Substitutions in a minibinder against an Arcicella protein-tyrosine-phosphatase

The target is a protein-tyrosine-phosphatase from Arcicella.

Target sequence: MFSFFQKKRDKNNPLFSNIHTDVHSHLIPGVDDGSPDMETSLQFLKALNNLGFKKIITTPHVMTDFYPNTSKDLIEKYNTLKERLVLENIDIDLQLGAEYFLDENFEHLIKNDDLLTFGDNHILIEMSFIEPYRELHQVLFNLISKGYKPILAHPERYPYFVNKLNKLDNIKDMGCAFQVNVLSLTNYYGKVVNKLAMQLFANNMVEFIGTDLHHNRHLSAIQNFPANMQKLVEKTKNLNNTL

Starting binder sequence: MPEEILLSLTEEELEQLREAVRELRRAAREARRTGEPLEERIRAVNPASLSAVAAHSFPGGIDDPGFERFLFELL

Here is the predicted structure of the unmutated complex.
């Protein structure tokens, strides 16, 4: 007789302890569409730690038109957040990167070496959901030529890559790594995003997995991450723990 | 979710939305250059093409609070 009870999580093995490092989140208070204030940021960090993450790389938006954060300003606010972690005895390794929107200003940031990197010279980039950046290949070439290691955020979320796996393969061939959102392994972003995420895993195209945590609705969905998808993530040869 | 809404649009609607987004980004860029309040400058741009897109997925149309949030996620 098969059990009629829902399968319970193993309380002794937190969801993401095997990944160790979260690679994509918006936890610097008040700088973008993520955490609005210090107390929310601290609550999110505690919650991520309880999910098994020991290291968090937070990556606020840098986008000329709407989130024109400077490296200096982000570093200052990051240091303030780190000080609060120490004061509150929150045992997590917090690091600062950025999620760079590809635009003309980003090309200037490359030229001036004014980029917030993490790990071994990694940099997280994103594009518009509406259309790809026209100069994407030139940007990737410029980044790699300077020794940066570009990571394209959530390629599964861009509608223009649906049924275009060859275009994603070309981007990887240039030396760009992919970061897939953990919620893309669920229906959170819809079935089409889920399908493309699963295709990327099946084709061994995923190097990094991240939460992309912005708000409580994301956190709730992450805390309810399905056990069968946890097993998939654990089997993936991801590079999260190298960061 | 912006992904599902974008996938539901016709090619014509999607191109209209792209042009509107480019116009809004230009307005944001100019507001920063001149020191004008960004949010006020963005809201002053009122592309008529956005009414059809808003009505597609948002019950309140262009005045739906969800549409404004959707639009800012695209910018």
């Amino acid at each position: 007789m098969f059990s009629f009870f829902q399968k319970k999580r193993d309380k002794n093995n937190p969801l993401f302890s095997n990944i160790h490092t979260d690679v994509h989140s918006h936890l610097i208070p008040g700088v973008d569409d993520g955490s609005p204030d210090m107390e929310t940021s601290l609550q999110f960090l505690k919650a991520l730690n309880n999910l098994g993450f020991k290291k968090i790389i937070t990556t606020p938006h840098v986008m000329t038109d709407f989130y024109p954060n400077t490296s200096k300003d982000l570093i200052e606010k990051y240091n303030t957040l780190k000080e609060r972690l120490v004061l509150e005895n929150i045992d997590i390794d917090l690091q600062l990167g950025a999620e760079y929107f590809l635009d003309e200003n980003f090309e200037h940031l490359i030229k001036n070496d004014d980029l917030l990197t993490f790990g071994d010279n990694h940099i997280l980039i994103e594009m518009s959901f509406i259309e790809p950046y026209r100069e994407l290949h030139q940007v990737l070439f410029n980044l790699i030529s300077k020794g940066y290691k570009p990571i394209l955020a959530h390629p599964e979320r861009y509608p223009y890559f649906v049924n275009k796996l060859n275009k994603l393969d070309n981007i990887k061939d240039m030396g760009c790594a992919f970061q897939v959102n953990v919620l893309s392994l669920t229906n959170y972003y819809g079935k089409v995003v889920n399908k493309l995420a699963m295709q990327l895993f099946a084709n061994n195209m995923v190097e990094f997995i991240g939460t992309d945590l912005h708000h409580n609705r994301h956190l709730s969905a992450i805390q309810n991450f399905p056990a069968n998808m946890q097993k998939l993530v654990e089997k993936t040869k991801n590079l999260n723990n190298t960061l | 979710m912006p992904e599902e809404i974008l996938l539901s649009l016709t090619e014509e609607e999607l191109e209209q939305l792209r042009e509107a987004v480019r116009e809004l980004r230009r307005a944001a860029r100019e507001a920063r250059r001149t020191g004008e309040p960004l949010e006020e400058r963005i809201r002053a741009v009122n592309p008529a093409s956005l009414s059809a897109v808003a009505a597609h997925s948002f019950p309140g149309g262009i005045d739906d609070p969800g549409f404004e949030r959707f639009l800012f996620e695209l910018l």

Every structure and binding effect described here is computed, not measured.

1. With R29K and L75F, predicted binding is about unchanged relative to the starting design, our initial template. In binder helix 2, R29 forms a salt bridge with target D65, which the shorter lysine hardly reaches. At the binder's C-terminus, F75 keeps the contact with target F66 and adds M63, while binder L74 gains backbone hydrogen bonds to target S128 and F129. Gains and losses may cancel, and the template stays.

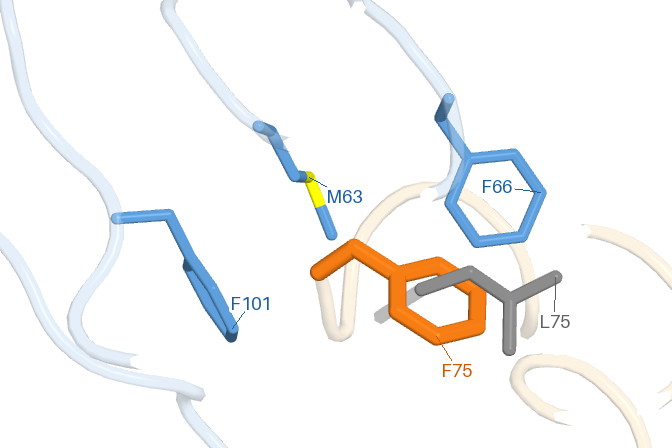
L75F beside target M63, F66 and F101, with the old side chain gray, the new one orange and target residues blue. Throughout, dashed lines are the polar contacts of just the one model drawn; a bond that most other predictions lack is treated as absent in the text.

2. Next come L7F, R32I and E73V; modelled binding drops, and the variant cannot be placed reliably. In the template, L7 rests against target P159 and V192, R32 bonds to target D65 and the T64 backbone, and E73 only grazes target F129. Isoleucine cannot replace those polar bonds, and phenylalanine may be too bulky, but neither effect is isolated. We keep the template.

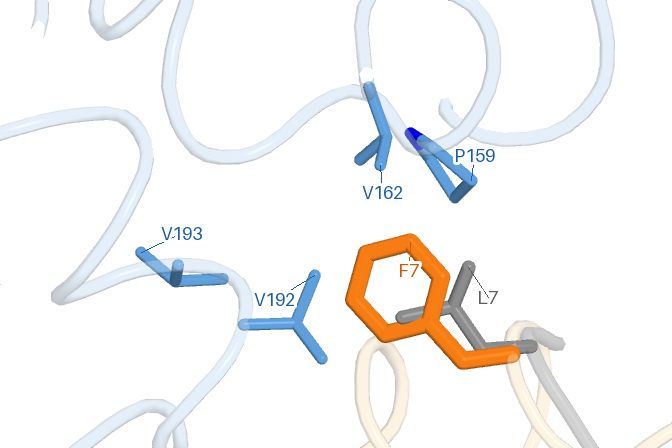
L7F with target P159, V162, V192 and V193.

3. Compared with the template, the binder carrying L6E, R22M and L75K shows a loss of predicted affinity, and its pose is uncertain. Charges replace leucines that cover hydrophobic target residues: F129, I130 and P159 for L6, and F66 for L75. Burying charge there is probably costly, and R22M also removes a salt bridge to target E131. None is retained.

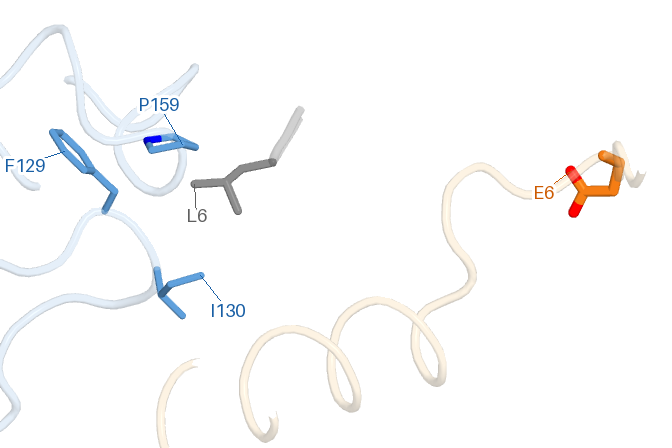
L6E overlaid on the template's pose, with target F129, I130 and P159.

4. The variant with L38R and L75I is expected to bind about as strongly as the template. Position 38, in helix 3, and position 75 touch target F66 both before and after. Isoleucine preserves the hydrophobic character, and arginine's aliphatic stem may stand in for leucine. The template stays.

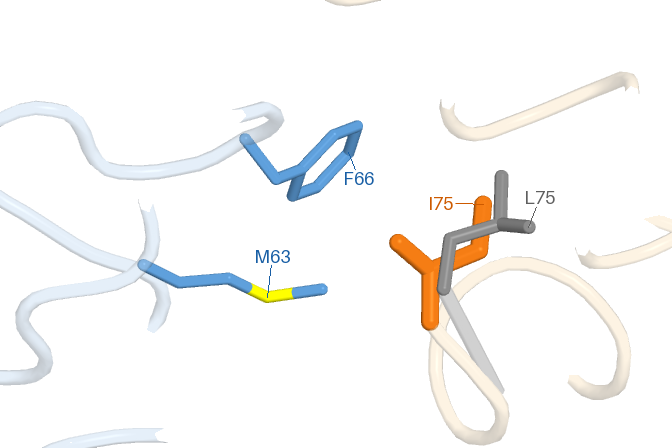
L75I beside target M63 and F66.

5. In the P2M variant, the computed interaction with the target is strengthened. Proline, at the start of helix 1, makes no lasting contact, whereas methionine lies against target F129. This substitution is made alone, so it earns the credit, probably because a long, flexible, nonpolar side chain can cover the aromatic ring. This becomes the template.

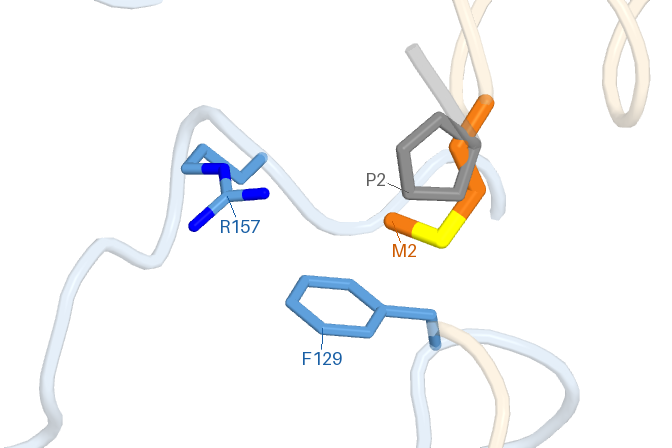
P2M near target F129 and R157.

6. With E3Q and L74V, predicted binding improves. Position 3 trades its salt bridge with target R157 for a hydrogen bond to that residue's backbone and a contact with P159. V74, like leucine, touches target I130. New salt bridges join binder R18 to target E131 and binder E73 to target R157, so removing the charge at position 3 may free R157 for another partner. Both substitutions carry forward.

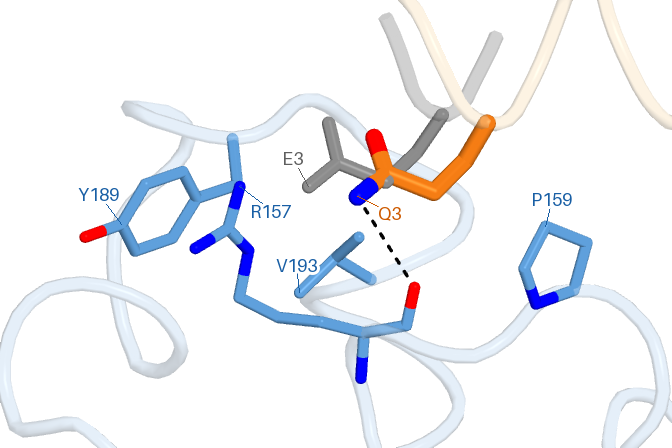
E3Q among target R157, P159, Y189 and V193.

7. We try L24K and R32H; modelled binding rises. Position 24 has no stable target contact in either form. Histidine shifts the hydrogen bonds of position 32 from the backbone of target T64 and D65 to that of D65 and F66, staying against P68. Binder R29 gains target T64, while L38 loses target F66. The compact ring may fit this loop better, though K24 could contribute. Both join the template.

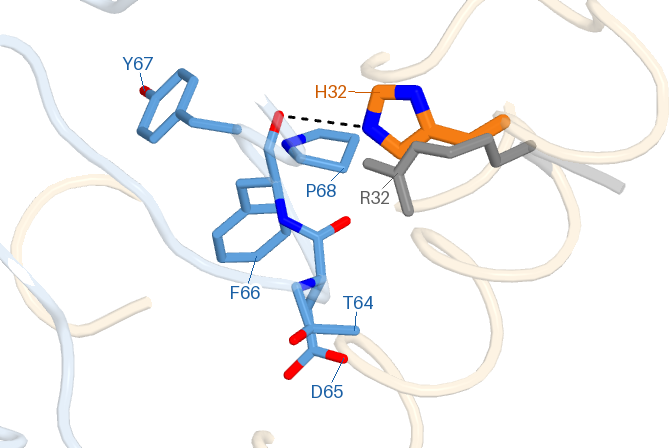
R32H along the target segment from T64 to P68.

8. Relative to the template, the binder carrying A28V, R29Q and L75F shows a large loss of predicted affinity. V28 meets target D65 instead of F66, Q29 loses the D65 salt bridge, and F75 touches both residues. Binder L6, R25 and H32 also shed contacts. Since L75F was tolerated in variant 1, crowding at position 28 or the missing charge at 29 seems the likelier cause. The variant is discarded.

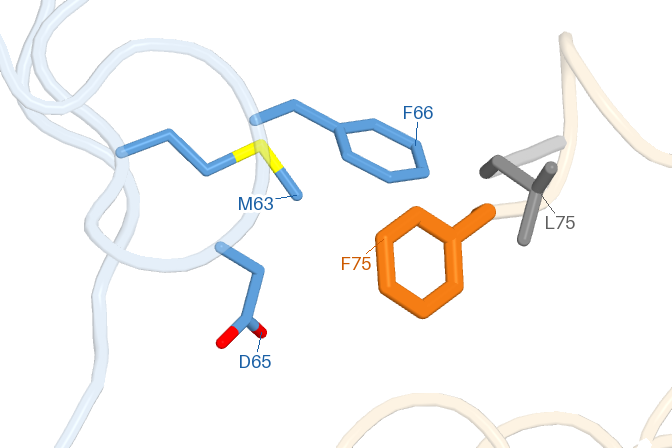
L75F with target M63, D65 and F66.

9. The binder with E4I and R22L is expected to bind far more weakly than the template, and no dependable pose emerges. E4 only brushes target K191 and V192, while R22 pairs with target E131. Both substitutions remove a charge near an opposite one on the target, which may matter, although these contacts do not fully explain so large a drop. The template stands.

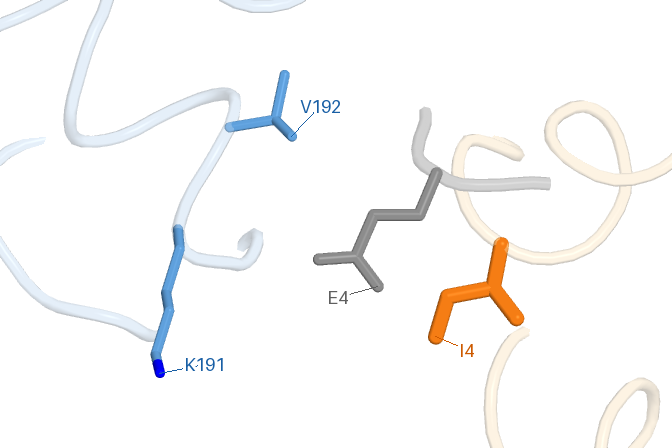
E4I overlaid on the template's pose, with target K191 and V192.

10. In the variant with Q3E and H32R, the computed interaction is weakened. Both restore starting residues. E3 regains its salt bridge with target R157 but gives up the backbone hydrogen bond and the P159 contact. R32 bonds to the backbone of target T64 instead of D65 and F66. This suggests that Q3, H32 or both contributed to the earlier gains, and both stay.

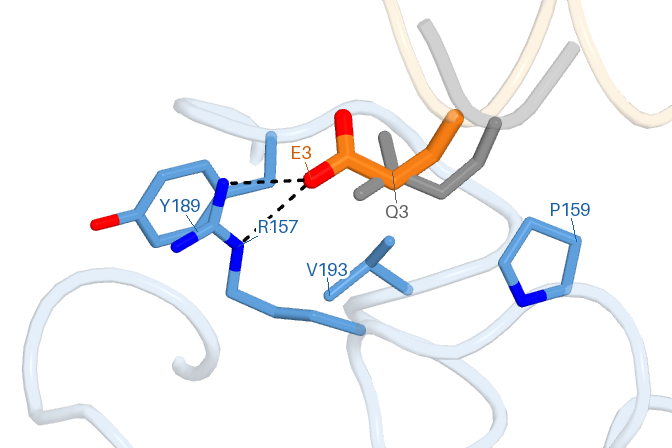
Q3E among target R157, P159, Y189 and V193.

11. With R26A and I42V, predicted binding improves on the template. Position 26 makes no persistent target contact before or after, and V42, in helix 3, touches target F66 as isoleucine did. Binder R25 newly reaches target M63. Smaller side chains may let their neighbours settle, but the direct contacts offer little explanation. Both are adopted.

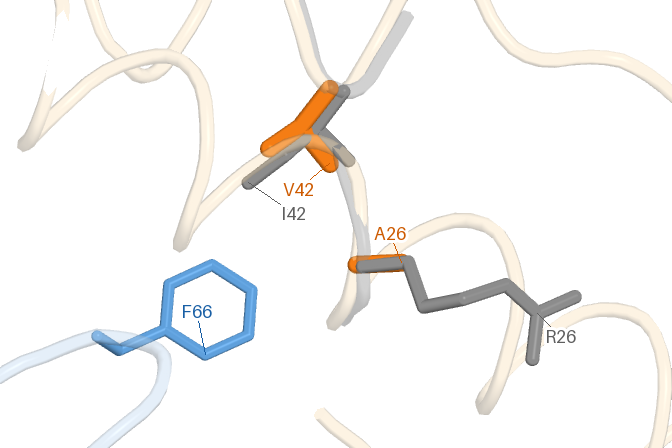
I42V and R26A, shown with target F66.

12. Next are A28N and V74M; modelled binding drops sharply. N28 adds target D65 to alanine's contact with F66, and M74 still meets target I130. Elsewhere, binder M1 loses target G190, and L6 loses target F129 and I130. The larger side chains may tilt the binder and loosen helix 1, consistent with the crowding suspected in variant 8. Neither is kept.

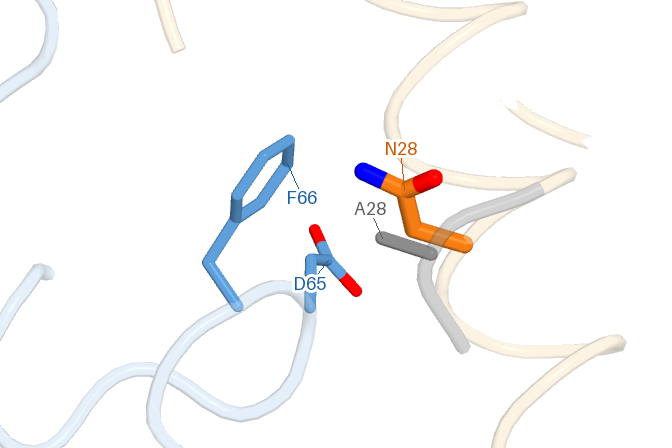
A28N beside target D65 and F66.

13. Against the template, the binder carrying E4M and R29N shows a large loss of predicted affinity. M4 touches target V192 as glutamate did. N29 hydrogen-bonds to target D65 but lacks arginine's salt bridge and its contact with T64. A neutral hydrogen bond seems a poor replacement for the charge pair, though losing E4 may also count. The template is unchanged.

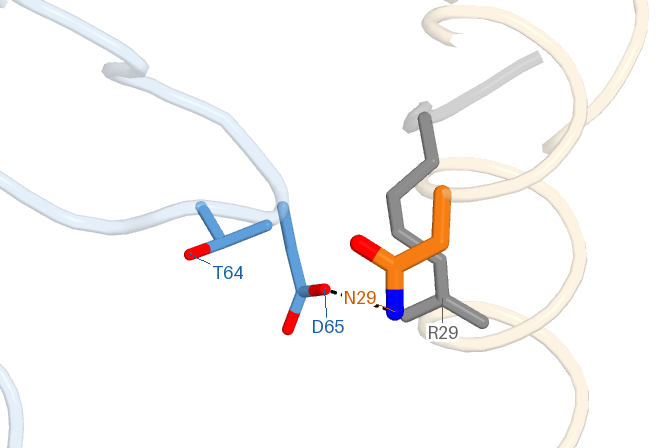
R29N beside target T64 and D65.

14. The variant with Q3V, L38V and G66A is expected to bind more strongly than the template. V3 gives up a hydrogen bond but nestles among target R157, P159, V192 and V193, a largely nonpolar patch that plausibly suits valine. Binder E4 now hydrogen-bonds to the backbone of target K191 and V192, and L7 reaches target V162. V38 keeps the contact with target F66, while binder position 66 still makes no stable contact. All three carry forward, their separate contributions unresolved.

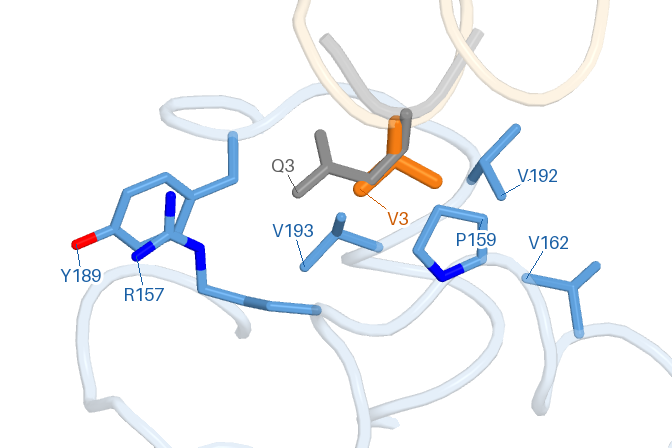
Q3V with target residues including R157, P159, V192 and V193.

15. In the R29W variant, the computed interaction is greatly weakened, and the binder has no reliable placement. Arginine lies against target D65 and forms a salt bridge that bulky, neutral tryptophan cannot make. This lone substitution shows that position 29 is sensitive, though lost charge and added bulk could each be responsible. R29 stays.

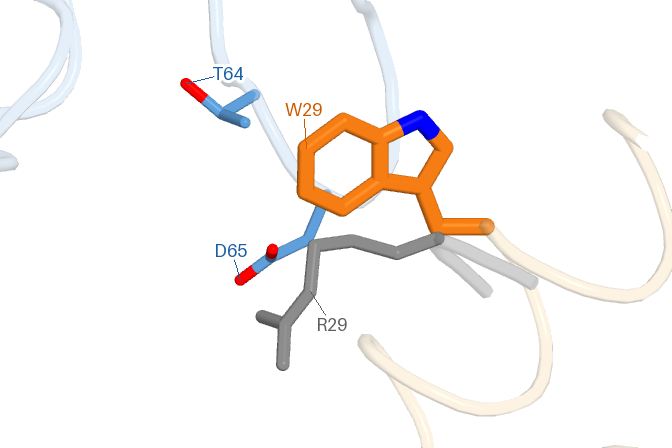
R29W overlaid on the template's pose, with target T64 and D65.

16. With E73A and V74L, both in helix 5, predicted binding weakens. L74 makes fuller contact with target I130 than valine does, and binder R25 gains target F101. However, A73 loses the salt bridge to target R157 and only skims F129. The lost charge pair may outweigh the added packing. We keep the template.

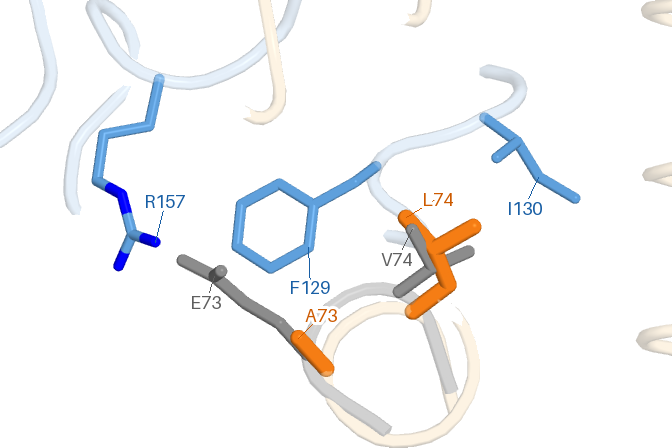
V74L and E73A with target F129, I130 and R157.

17. Compared with the template, the binder carrying E4R, L7M and R29N shows a large loss of predicted affinity. R4 loses glutamate's hydrogen bonds to the backbone of target K191 and V192, presumably because its side chain cannot accept them. M7 keeps target V162 but lets go of P159 and V192. N29 touches target D65 without a salt bridge. Any of these could contribute, and none is kept.

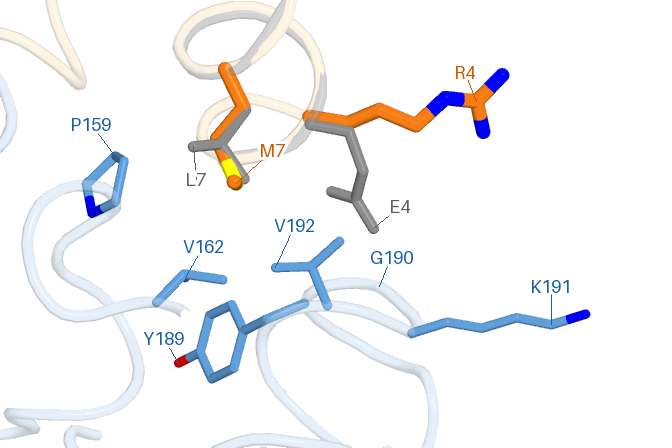
L7M and E4R with target residues including P159, V162, K191 and V192.

The best design is variant 14, which is predicted to bind far more strongly than the start. It carries P2M, E3V, L24K, R26A, R32H, L38V, I42V, G66A and L74V.

Final binder sequence: MMVEILLSLTEEELEQLREAVREKRAAAREAHRTGEPVEERVRAVNPASLSAVAAHSFPGGIDDPAFERFLFEVL

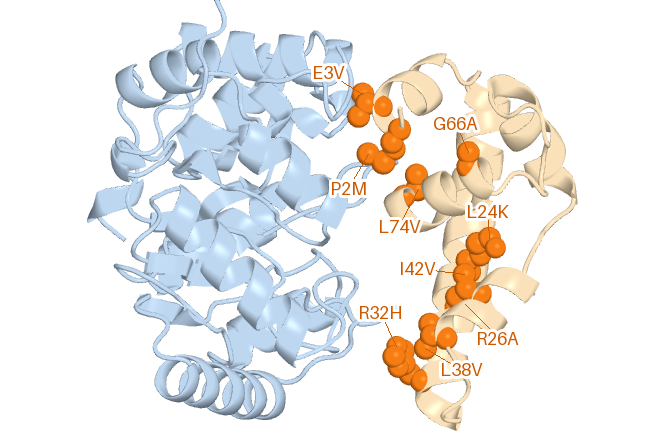
The whole final complex, with the target pale blue, the binder pale orange and side chains that differ from the start as orange spheres.

Against this target, the predictions favor a nonpolar face on binder helix 1: M2 and L6 at target F129, and V3 and L7 over target P159 and V192. Beside these, they favor a hydrogen-bond acceptor, E4, for the backbone of target K191 and V192. Target F66 is best surrounded by a small A28, aliphatic residues at binder positions 38, 42 and 75, and H32, which also bonds to its backbone. Complementary charges complete the interface: binder R29 with target D65, R18 with target E131, and E73 with target R157.

The predictions disfavor a neutral residue at binder position 29, larger side chains at 28 or 74, charges at 6 or 75, and replacement of E4, L7, R22 or E73. Only P2M and R29W were tested alone, so the other preferences are inferred from substitutions made together.